Scientist: What is the target?

Colleague: A HIT domain-containing protein from Lachnoanaerobaculum, possibly just one domain of it. The site combines helices and loops, with hydrophobic side chains among charged ones.

Scientist: The target sequence is: MKDNNCAYCVQGDLLDKFGYPVGQMESGYLYIFKEQTKMGRVILAYKDHVSEIVDISDEERNLFFADVNKIAKVVHKVFAPSKVNYGMYGDTGCHLHMHIVPKYEGGDEWGSTFTMNPDKKYLKDSDYEEMAKIFRRDLNIEK

The starting design, a 63-residue minibinder, is: IREEVIRLYEELVRQGKANLARDLINQIQRLYNKIQATDDEDAKDKLERTLNIAESFFIDEFQ

Here is the predicted structure of the unmutated complex.
């Protein structure tokens, strides 16, 4: 089901407020989170408008987490984090998505949860596109 | 690591403001170290592109 008020369903201007498009994976769509306090932070949004992992089949759930793992491997390879954190939160959003967040030992929020919607650091558009090209190449996906 | 990044970070330290850049300077250091330890040219190229993004951001933020 699609929702006309959901940024992941409609995309375009609604999504552009917080996400930079990378490309389609098998289970969903990959976006660079525009706020880059944790540089390399991305979102995998599930392909359909479903609320939570309990709303999809075991096979679809396994595929979603397989894509999360593929993305996380690229993040480790290219952004050199100490660890990657994973968050599926959606009290107000009804579209399944995973935040994939690189973190650095000794850095901000090490040992605690990452801030969901910081509003501190944004890159130039050319930098988002360069970052997106890195993901596309390693994941073998197109825009 | 670019000389301008080093100079700007040293100025932040001198002003007692190193905490403002701690995450970013740590990431830059880790990227640099990983580049030096990586033999694969494709992986090295991607790390260098990431390093350029992080260094450019650092300079823009703290100049």
């Amino acid at each position: 089901m699609k929702d006309n008020n959901c940024a992941y369903c409609v995309q375009g201007d609604l999504l552009d407020k917080f996400g930079y498009p990378v490309g389609q994976m098998e289970s969903g769509y990959l976006y660079i989170f525009k706020e880059q306090t944790k540089m390399g932070r991305v979102i995998l949004a599930y392909k359909d408008h479903v609320s939570e992992i309990v709303d999809i089949s075991d096979e679809e759930r396994n595929l979603f987490f397989a894509d999360v793992n593929k993305i996380a491997k690229v993040v480790h390879k290219v952004f050199a984090p100490s660890k990657v954190n994973y968050g599926m939160y959606g009290d107000t959003g009804c579209h399944l998505h995973m935040h994939i967040v690189p973190k650095y030992e000794g850095g901000d929020e090490w040992g605690s949860t990452f801030t969901m919607n910081p509003d501190k650091k944004y890159l130039k558009d050319s930098d988002y596109e360069e970052m997106a090209k890195i993901f596309r190449r390693d994941l073998n996906i197109e825009k | 690591i670019r000389e301008e990044v080093i100079r700007l970070y040293e100025e932040l330290v001198r002003q007692g403001k190193a905490n403002l850049a701690r995450d970013l300077i740590n990431q830059i250091q880790r990227l640099y170290n990983k580049i030096q330890a990586t033999d694969d040219e494709d992986a090295k190229d991607k790390l260098e592109r990431t390093l350029n993004i992080a260094e450019s951001f650092f300079i823009d933020e703290f100049q």

How do they meet?

Colleague: The binder's second and third helices lie against the target, around its Met39, Val78, Phe79, Tyr104 and Ile134. Every structure and shift in binding here is computed, with nothing measured. Each step alters the incumbent, the best design so far; the residues replaced are always the binder's, and the partners they contact are the target's.

Scientist: The first step puts arginine in place of Phe57, which rests against Lys121 and Leu123. Any binding penalty?

Colleague: None; it's a predicted bonus, and this becomes the incumbent. Arg57 hydrogen-bonds to the Gln36 backbone and still leans on Lys121, while the binder's Glu61 gains a salt bridge to that lysine. These polar links probably outweigh having two positive charges close together.

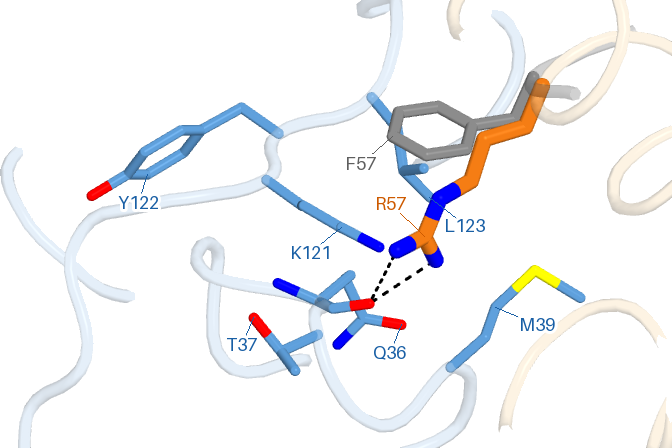
Arginine in place of Phe57 near Gln36, Lys121 and Leu123, with the old side chain gray, the new one orange and target residues blue. The close-ups each come from a single predicted structure, whose polar contacts are dashed; the text counts only contacts that most of the models share.

Scientist: Thr50 touches Val78 and Phe79 and hydrogen-bonds to the Val78 backbone. Weaker or stronger with isoleucine in its place?

Colleague: Stronger, by prediction, so it stays. Ile50 gives up the hydrogen bond, keeps both neighbours and reaches Ile134. Filling this hydrophobic patch seems worth more than the hydroxyl.

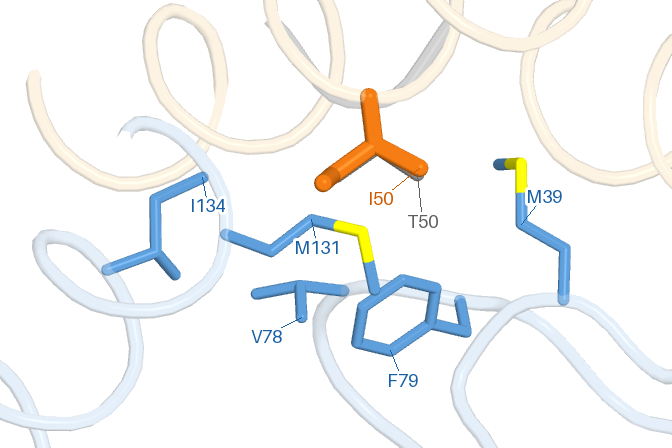
Isoleucine in place of Thr50, beside Val78, Phe79 and Ile134.

Scientist: Now serine in place of Asn19, tryptophan in place of Arg30, isoleucine in place of Leu31 and tyrosine in place of Leu47. Asn19 grazes Asp108, Arg30 bonds to the backbone of Ala80 and Pro81, Leu31 touches Phe79 and Ala80, and Leu47 touches Val78. Is the set enhancing, neutral or detrimental?

Colleague: Severely detrimental in the prediction, with no reliable bound arrangement. The larger rings may crowd the interface, but no single change can be blamed.

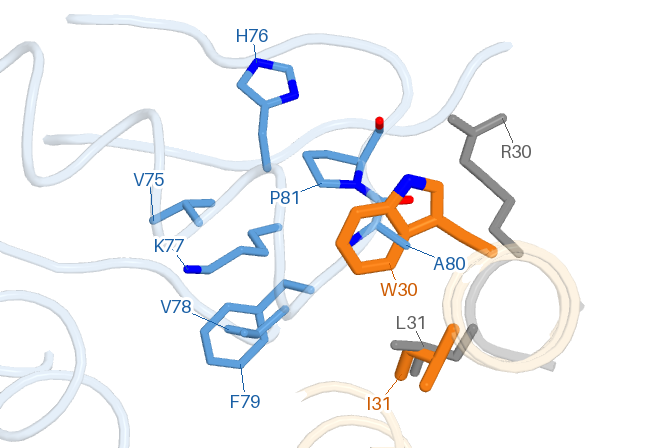
Tryptophan in place of Arg30 and isoleucine in place of Leu31, overlaid on the earlier pose near Phe79, Ala80 and Pro81.

Scientist: Gln27 hydrogen-bonds to Tyr104 and to the backbone of Met39 and Phe79. What verdict for arginine in its place?

Colleague: Very unfavourable; predicted binding plunges, and the binder can't be placed with confidence. Glutamine's amide both donates and accepts hydrogen bonds, whereas the longer, charged arginine only donates, so it probably can't satisfy that network.

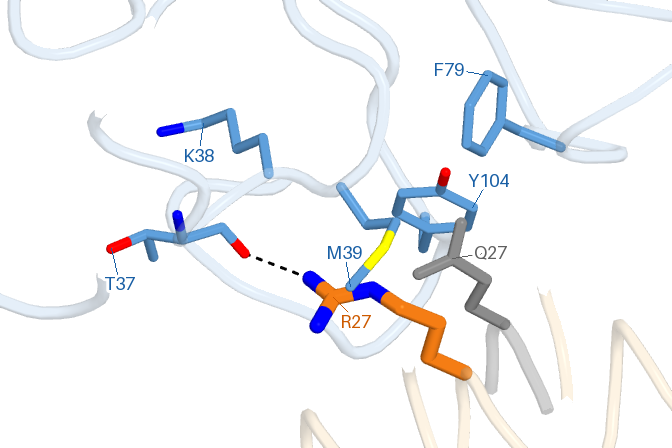
Arginine in place of Gln27, near Met39, Phe79 and Tyr104.

Scientist: Take glutamate in place of Asn26, lysine in place of Arg30, glutamate in place of Asp42 and phenylalanine in place of Arg57. Asn26 contacts Tyr104 and Glu105, Asp42 pairs with Arg137, and both arginines bond to target backbone. Would that beat the incumbent?

Colleague: Probably not; it's predicted to fall far short. Glu26 touches Gly106 and Glu42 keeps the Arg137 pairing, but Lys30 and Phe57 make none of those backbone bonds, and the binder's Glu61 loses its bridge to Lys121. Undoing the gain at 57 plausibly contributes, though it isn't isolated here.

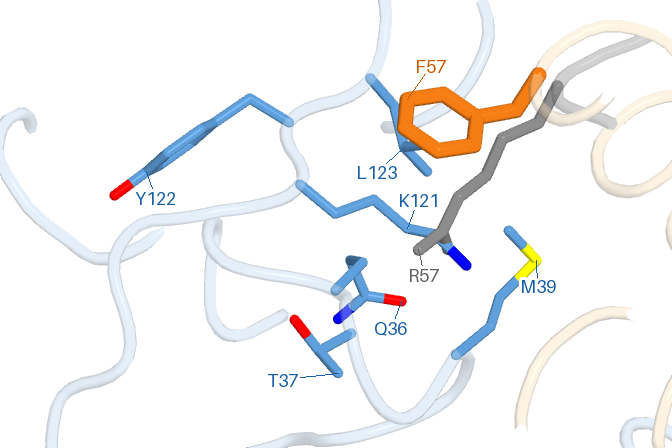
Phenylalanine in place of Arg57, near Gln36, Lys121 and Leu123.

Scientist: Lys46 forms a salt bridge with Asp138, touches Ile134 and Arg137, and sits near Lys77. Any penalty from glutamine in its place?

Colleague: None; the prediction improves, giving a new incumbent. Gln46 hydrogen-bonds to both Lys77 and Asp138 and lies against Val78 and Ile134. Between opposite charges, a neutral amide can apparently serve both without repelling either.

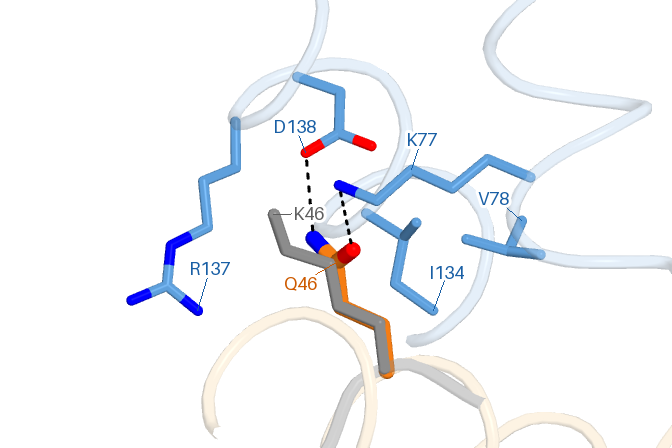
Glutamine in place of Lys46, among Lys77, Val78, Ile134 and Asp138.

Scientist: Arg22 lies along Gly106 and Gly107. Weaker or stronger with threonine in its place?

Colleague: Neither, as modelled, so arginine remains. Thr22 touches only Gly107, suggesting the longer reach along this loop adds little.

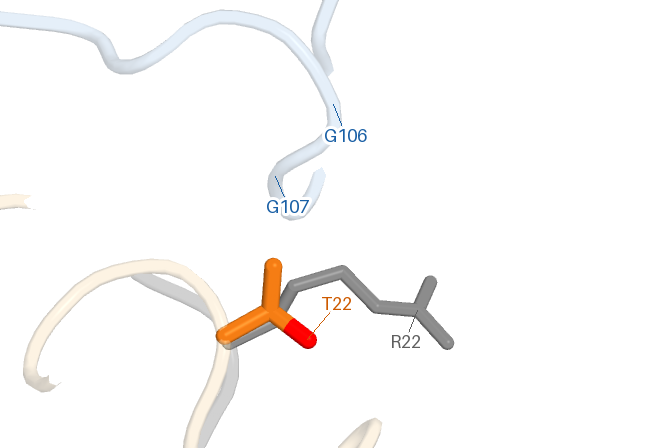
Threonine in place of Arg22, beside Gly106 and Gly107.

Scientist: How would you classify lysine in place of Ser56, which has no lasting contact with the target?

Colleague: Neutral for predicted affinity, and it isn't kept. Lys56 finds no steady partner either, even with Asp127 in the vicinity.

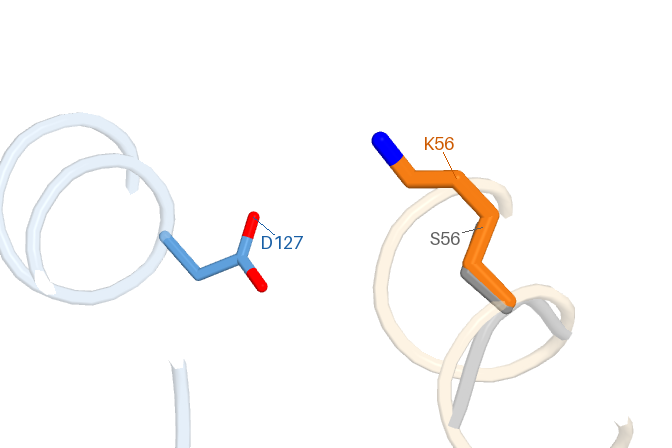
Lysine in place of Ser56, shown with Asp127.

Scientist: What's the verdict on tyrosine in place of Leu31, which nestles against Phe79 and Ala80?

Colleague: Strongly unfavourable; computed binding drops and no dependable complex emerges. The spot seems fitted to leucine's shape, leaving little room for a rigid ring and its hydroxyl.

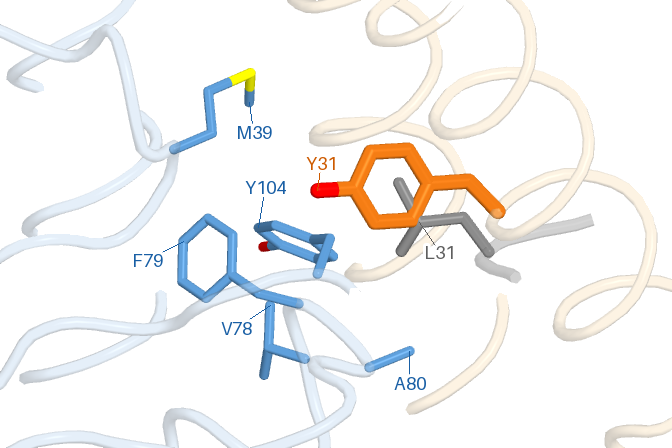
Tyrosine in place of Leu31, near Phe79 and Ala80.

Scientist: Ile53 sits against Met39 and Asp127. Would lysine in its place beat the incumbent?

Colleague: Probably not; it's expected to fall far short, with no trustworthy docking. Nearby Asp127 and Glu130 could in principle welcome a positive charge, but hydrophobic contact with Met39 seems to matter more.

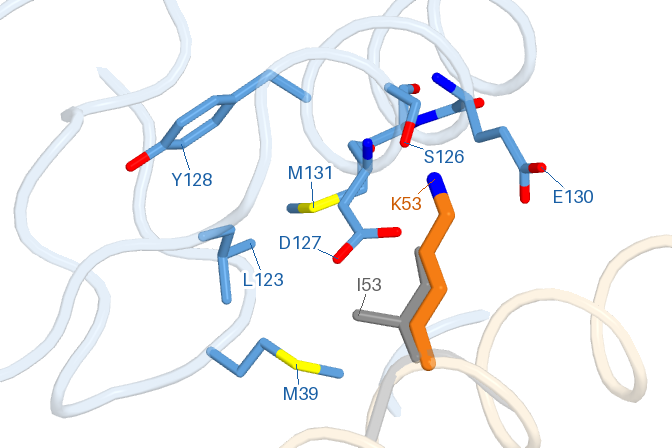
Lysine in place of Ile53, overlaid on the earlier pose near Met39, Asp127 and Glu130.

Scientist: Any penalty from leucine in place of Gln46, the partner of Lys77 and Asp138?

Colleague: Yes, a predicted penalty, so glutamine stays. Leu46 touches Val78, Ile134 and Arg137 but can't hydrogen-bond with its side chain. Contacts gained elsewhere don't appear to repay the lost bonds.

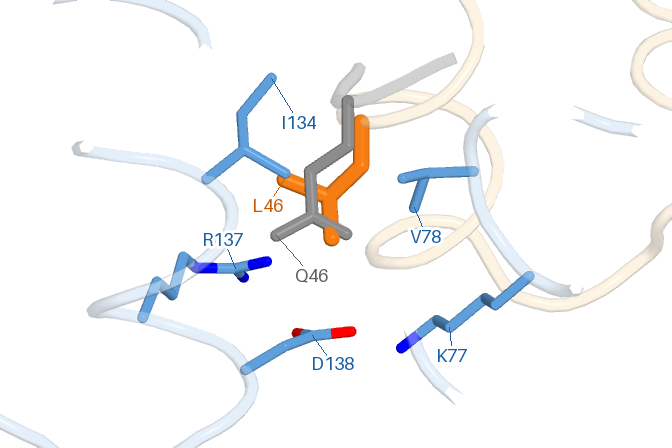
Leucine in place of Gln46, among Lys77, Ile134, Arg137 and Asp138.

Scientist: Next come methionine in place of Arg22, lysine in place of Leu31, asparagine in place of Asp42 and threonine in place of Ile50. The old residues meet Gly106 and Gly107, Phe79 and Ala80, Arg137, and Phe79 and Ile134, respectively. Weaker or stronger?

Colleague: Much weaker in the prediction, which settles on no convincing pose. Making both of those neighbours of Phe79 polar is a plausible cause, but Asn42 also gives up a charge, and the effects can't be separated.

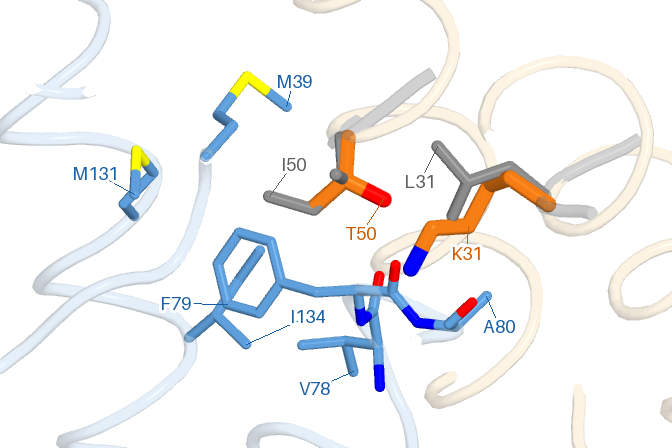
Threonine in place of Ile50 and lysine in place of Leu31, overlaid on the earlier pose around Val78, Phe79 and Ile134.

Scientist: Now serine in place of Ile1, and glutamate in place of each of Asn26, Asp42 and Asp60. Ile1 and Asp60 have no steady partners, Asn26 touches Tyr104 and bonds to the Glu105 backbone, and Asp42 pairs with Arg137. Enhancing, neutral or detrimental?

Colleague: Enhancing, as computed, and all four carry forward. Glu26 keeps Tyr104 but loses the backbone bond, Glu42 keeps the salt bridge, and Ser1 and Glu60 still have no partners. The contacts don't explain the gain. It does suggest that Glu26 and Glu42 weren't the main trouble in their earlier combination.

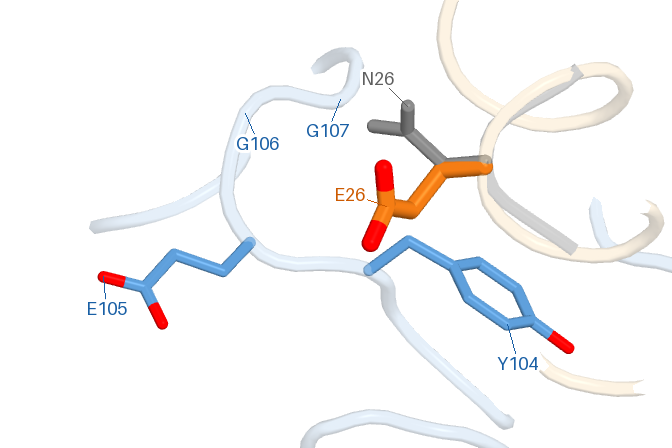
Glutamate in place of Asn26, beside Tyr104, Glu105 and Gly106.

Scientist: What verdict for asparagine in place of Ile53, still against Met39 and Asp127?

Colleague: Very unfavourable; predicted binding falls sharply and the binder's placement becomes uncertain. Asparagine is small and uncharged, so lysine's length and charge probably weren't the whole problem. Both remove a branched hydrophobic group from beside Met39.

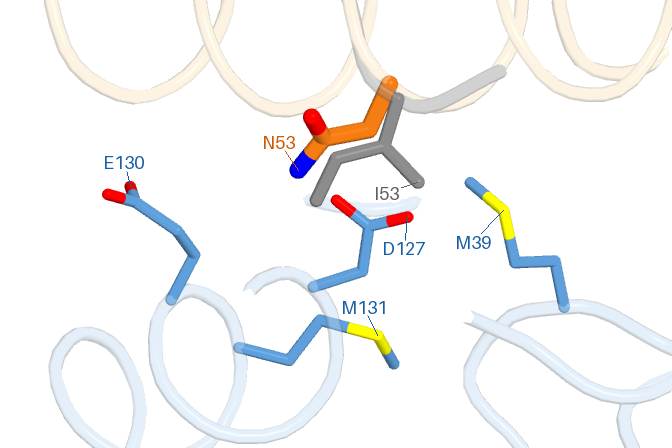
Asparagine in place of Ile53, overlaid on the earlier pose near Met39 and Asp127.

Scientist: And would valine in place of Ile53, with those same neighbours, beat the incumbent?

Colleague: Probably not; the prediction falls short, though less drastically. Val53 still touches Met39 and Asp127, but with one carbon fewer it likely fills the space less well. Isoleucine stays.

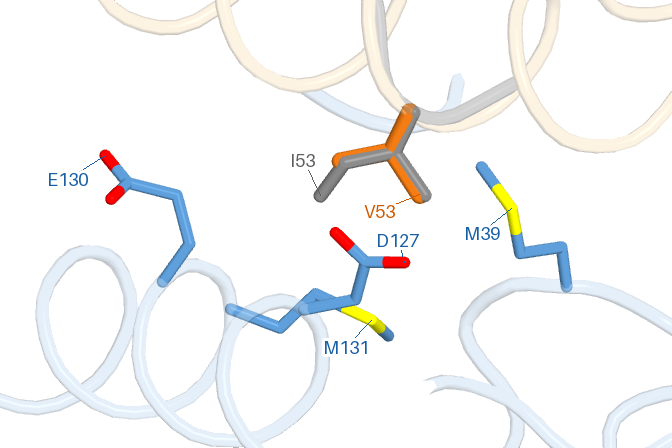
Valine in place of Ile53, near Met39 and Asp127.

Scientist: Arg30 bonds to the backbone of Ala80 and Pro81 and rests on Ser82 and Tyr104. Any penalty from leucine in its place?

Colleague: None predicted, and no bonus either, so the incumbent stands. Leu30 retains only Tyr104. Those backbone bonds appear dispensable, perhaps because hydrophobic contact with the ring compensates.

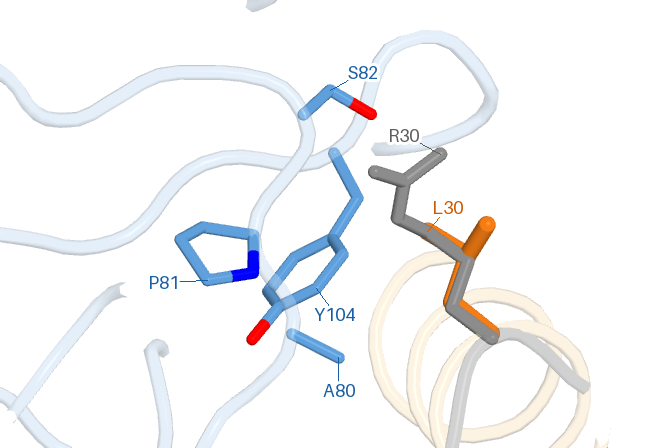
Leucine in place of Arg30, near Ala80, Pro81, Ser82 and Tyr104.

Scientist: Leu24 has no stable contact with the target. Weaker or stronger with aspartate in its place?

Colleague: Stronger, by prediction, and it's kept. Asp24 forms a salt bridge with Lys121, and the backbone of the binder's Leu20 gains a hydrogen bond to that lysine. A side chain that wasn't engaging the target now supplies a complementary charge, which likely explains the gain.

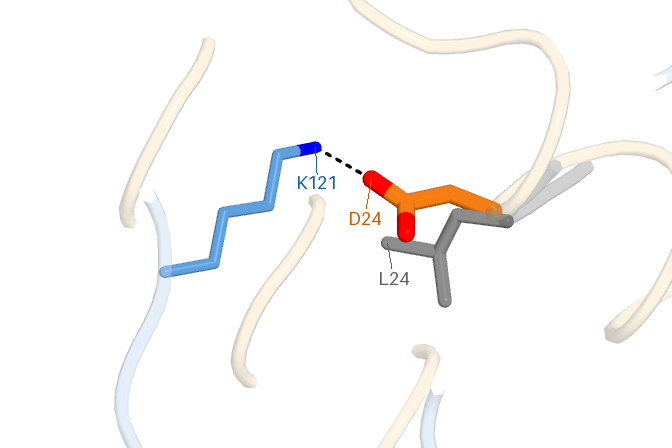
Aspartate in place of Leu24, shown with Lys121.

Scientist: Which design comes out best overall?

Colleague: That one, with Ser1, Asp24, Glu26, Glu42, Gln46, Ile50, Arg57 and Glu60. It's predicted to bind far better than the start, through a confidently modelled interface.

Its sequence is: SREEVIRLYEELVRQGKANLARDDIEQIQRLYNKIQATDDEEAKDQLERILNIAESRFIEEFQ

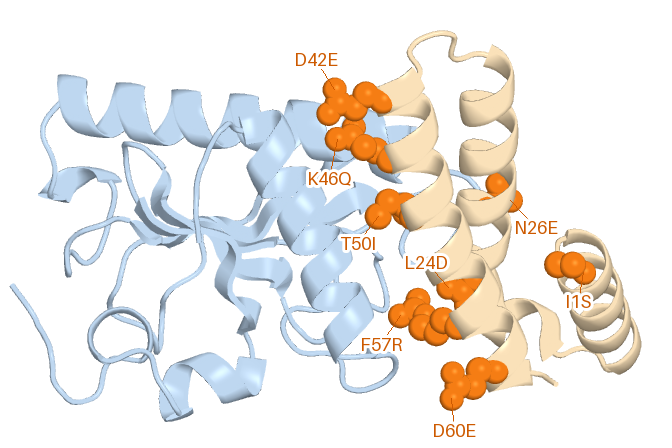
The whole final complex, with the target pale blue, the binder pale orange and side chains that differ from the start as orange spheres.

Scientist: So what does this target want from a binder?

Colleague: The predictions favor a closely fitted hydrophobic centre: the binder's Leu31 against Phe79 and Ala80, Ile50 against Val78, Phe79 and Ile134, and Ile53 against Met39. They favor amides at binder positions 27, for Tyr104 and nearby backbone, and 46, between Lys77 and Asp138. Around the edge, they favor the binder's Arg57 reaching the Gln36 backbone and Asp24 pairing with Lys121. Acidic side chains at 42 and 61 also pair with the target, though their worth isn't isolated. Positions 22, 30 and 56 each tolerate the one substitution tried alone.

The predictions argue against arginine at 27, tyrosine at 31, lysine or leucine at 46, and polar or smaller side chains at 53.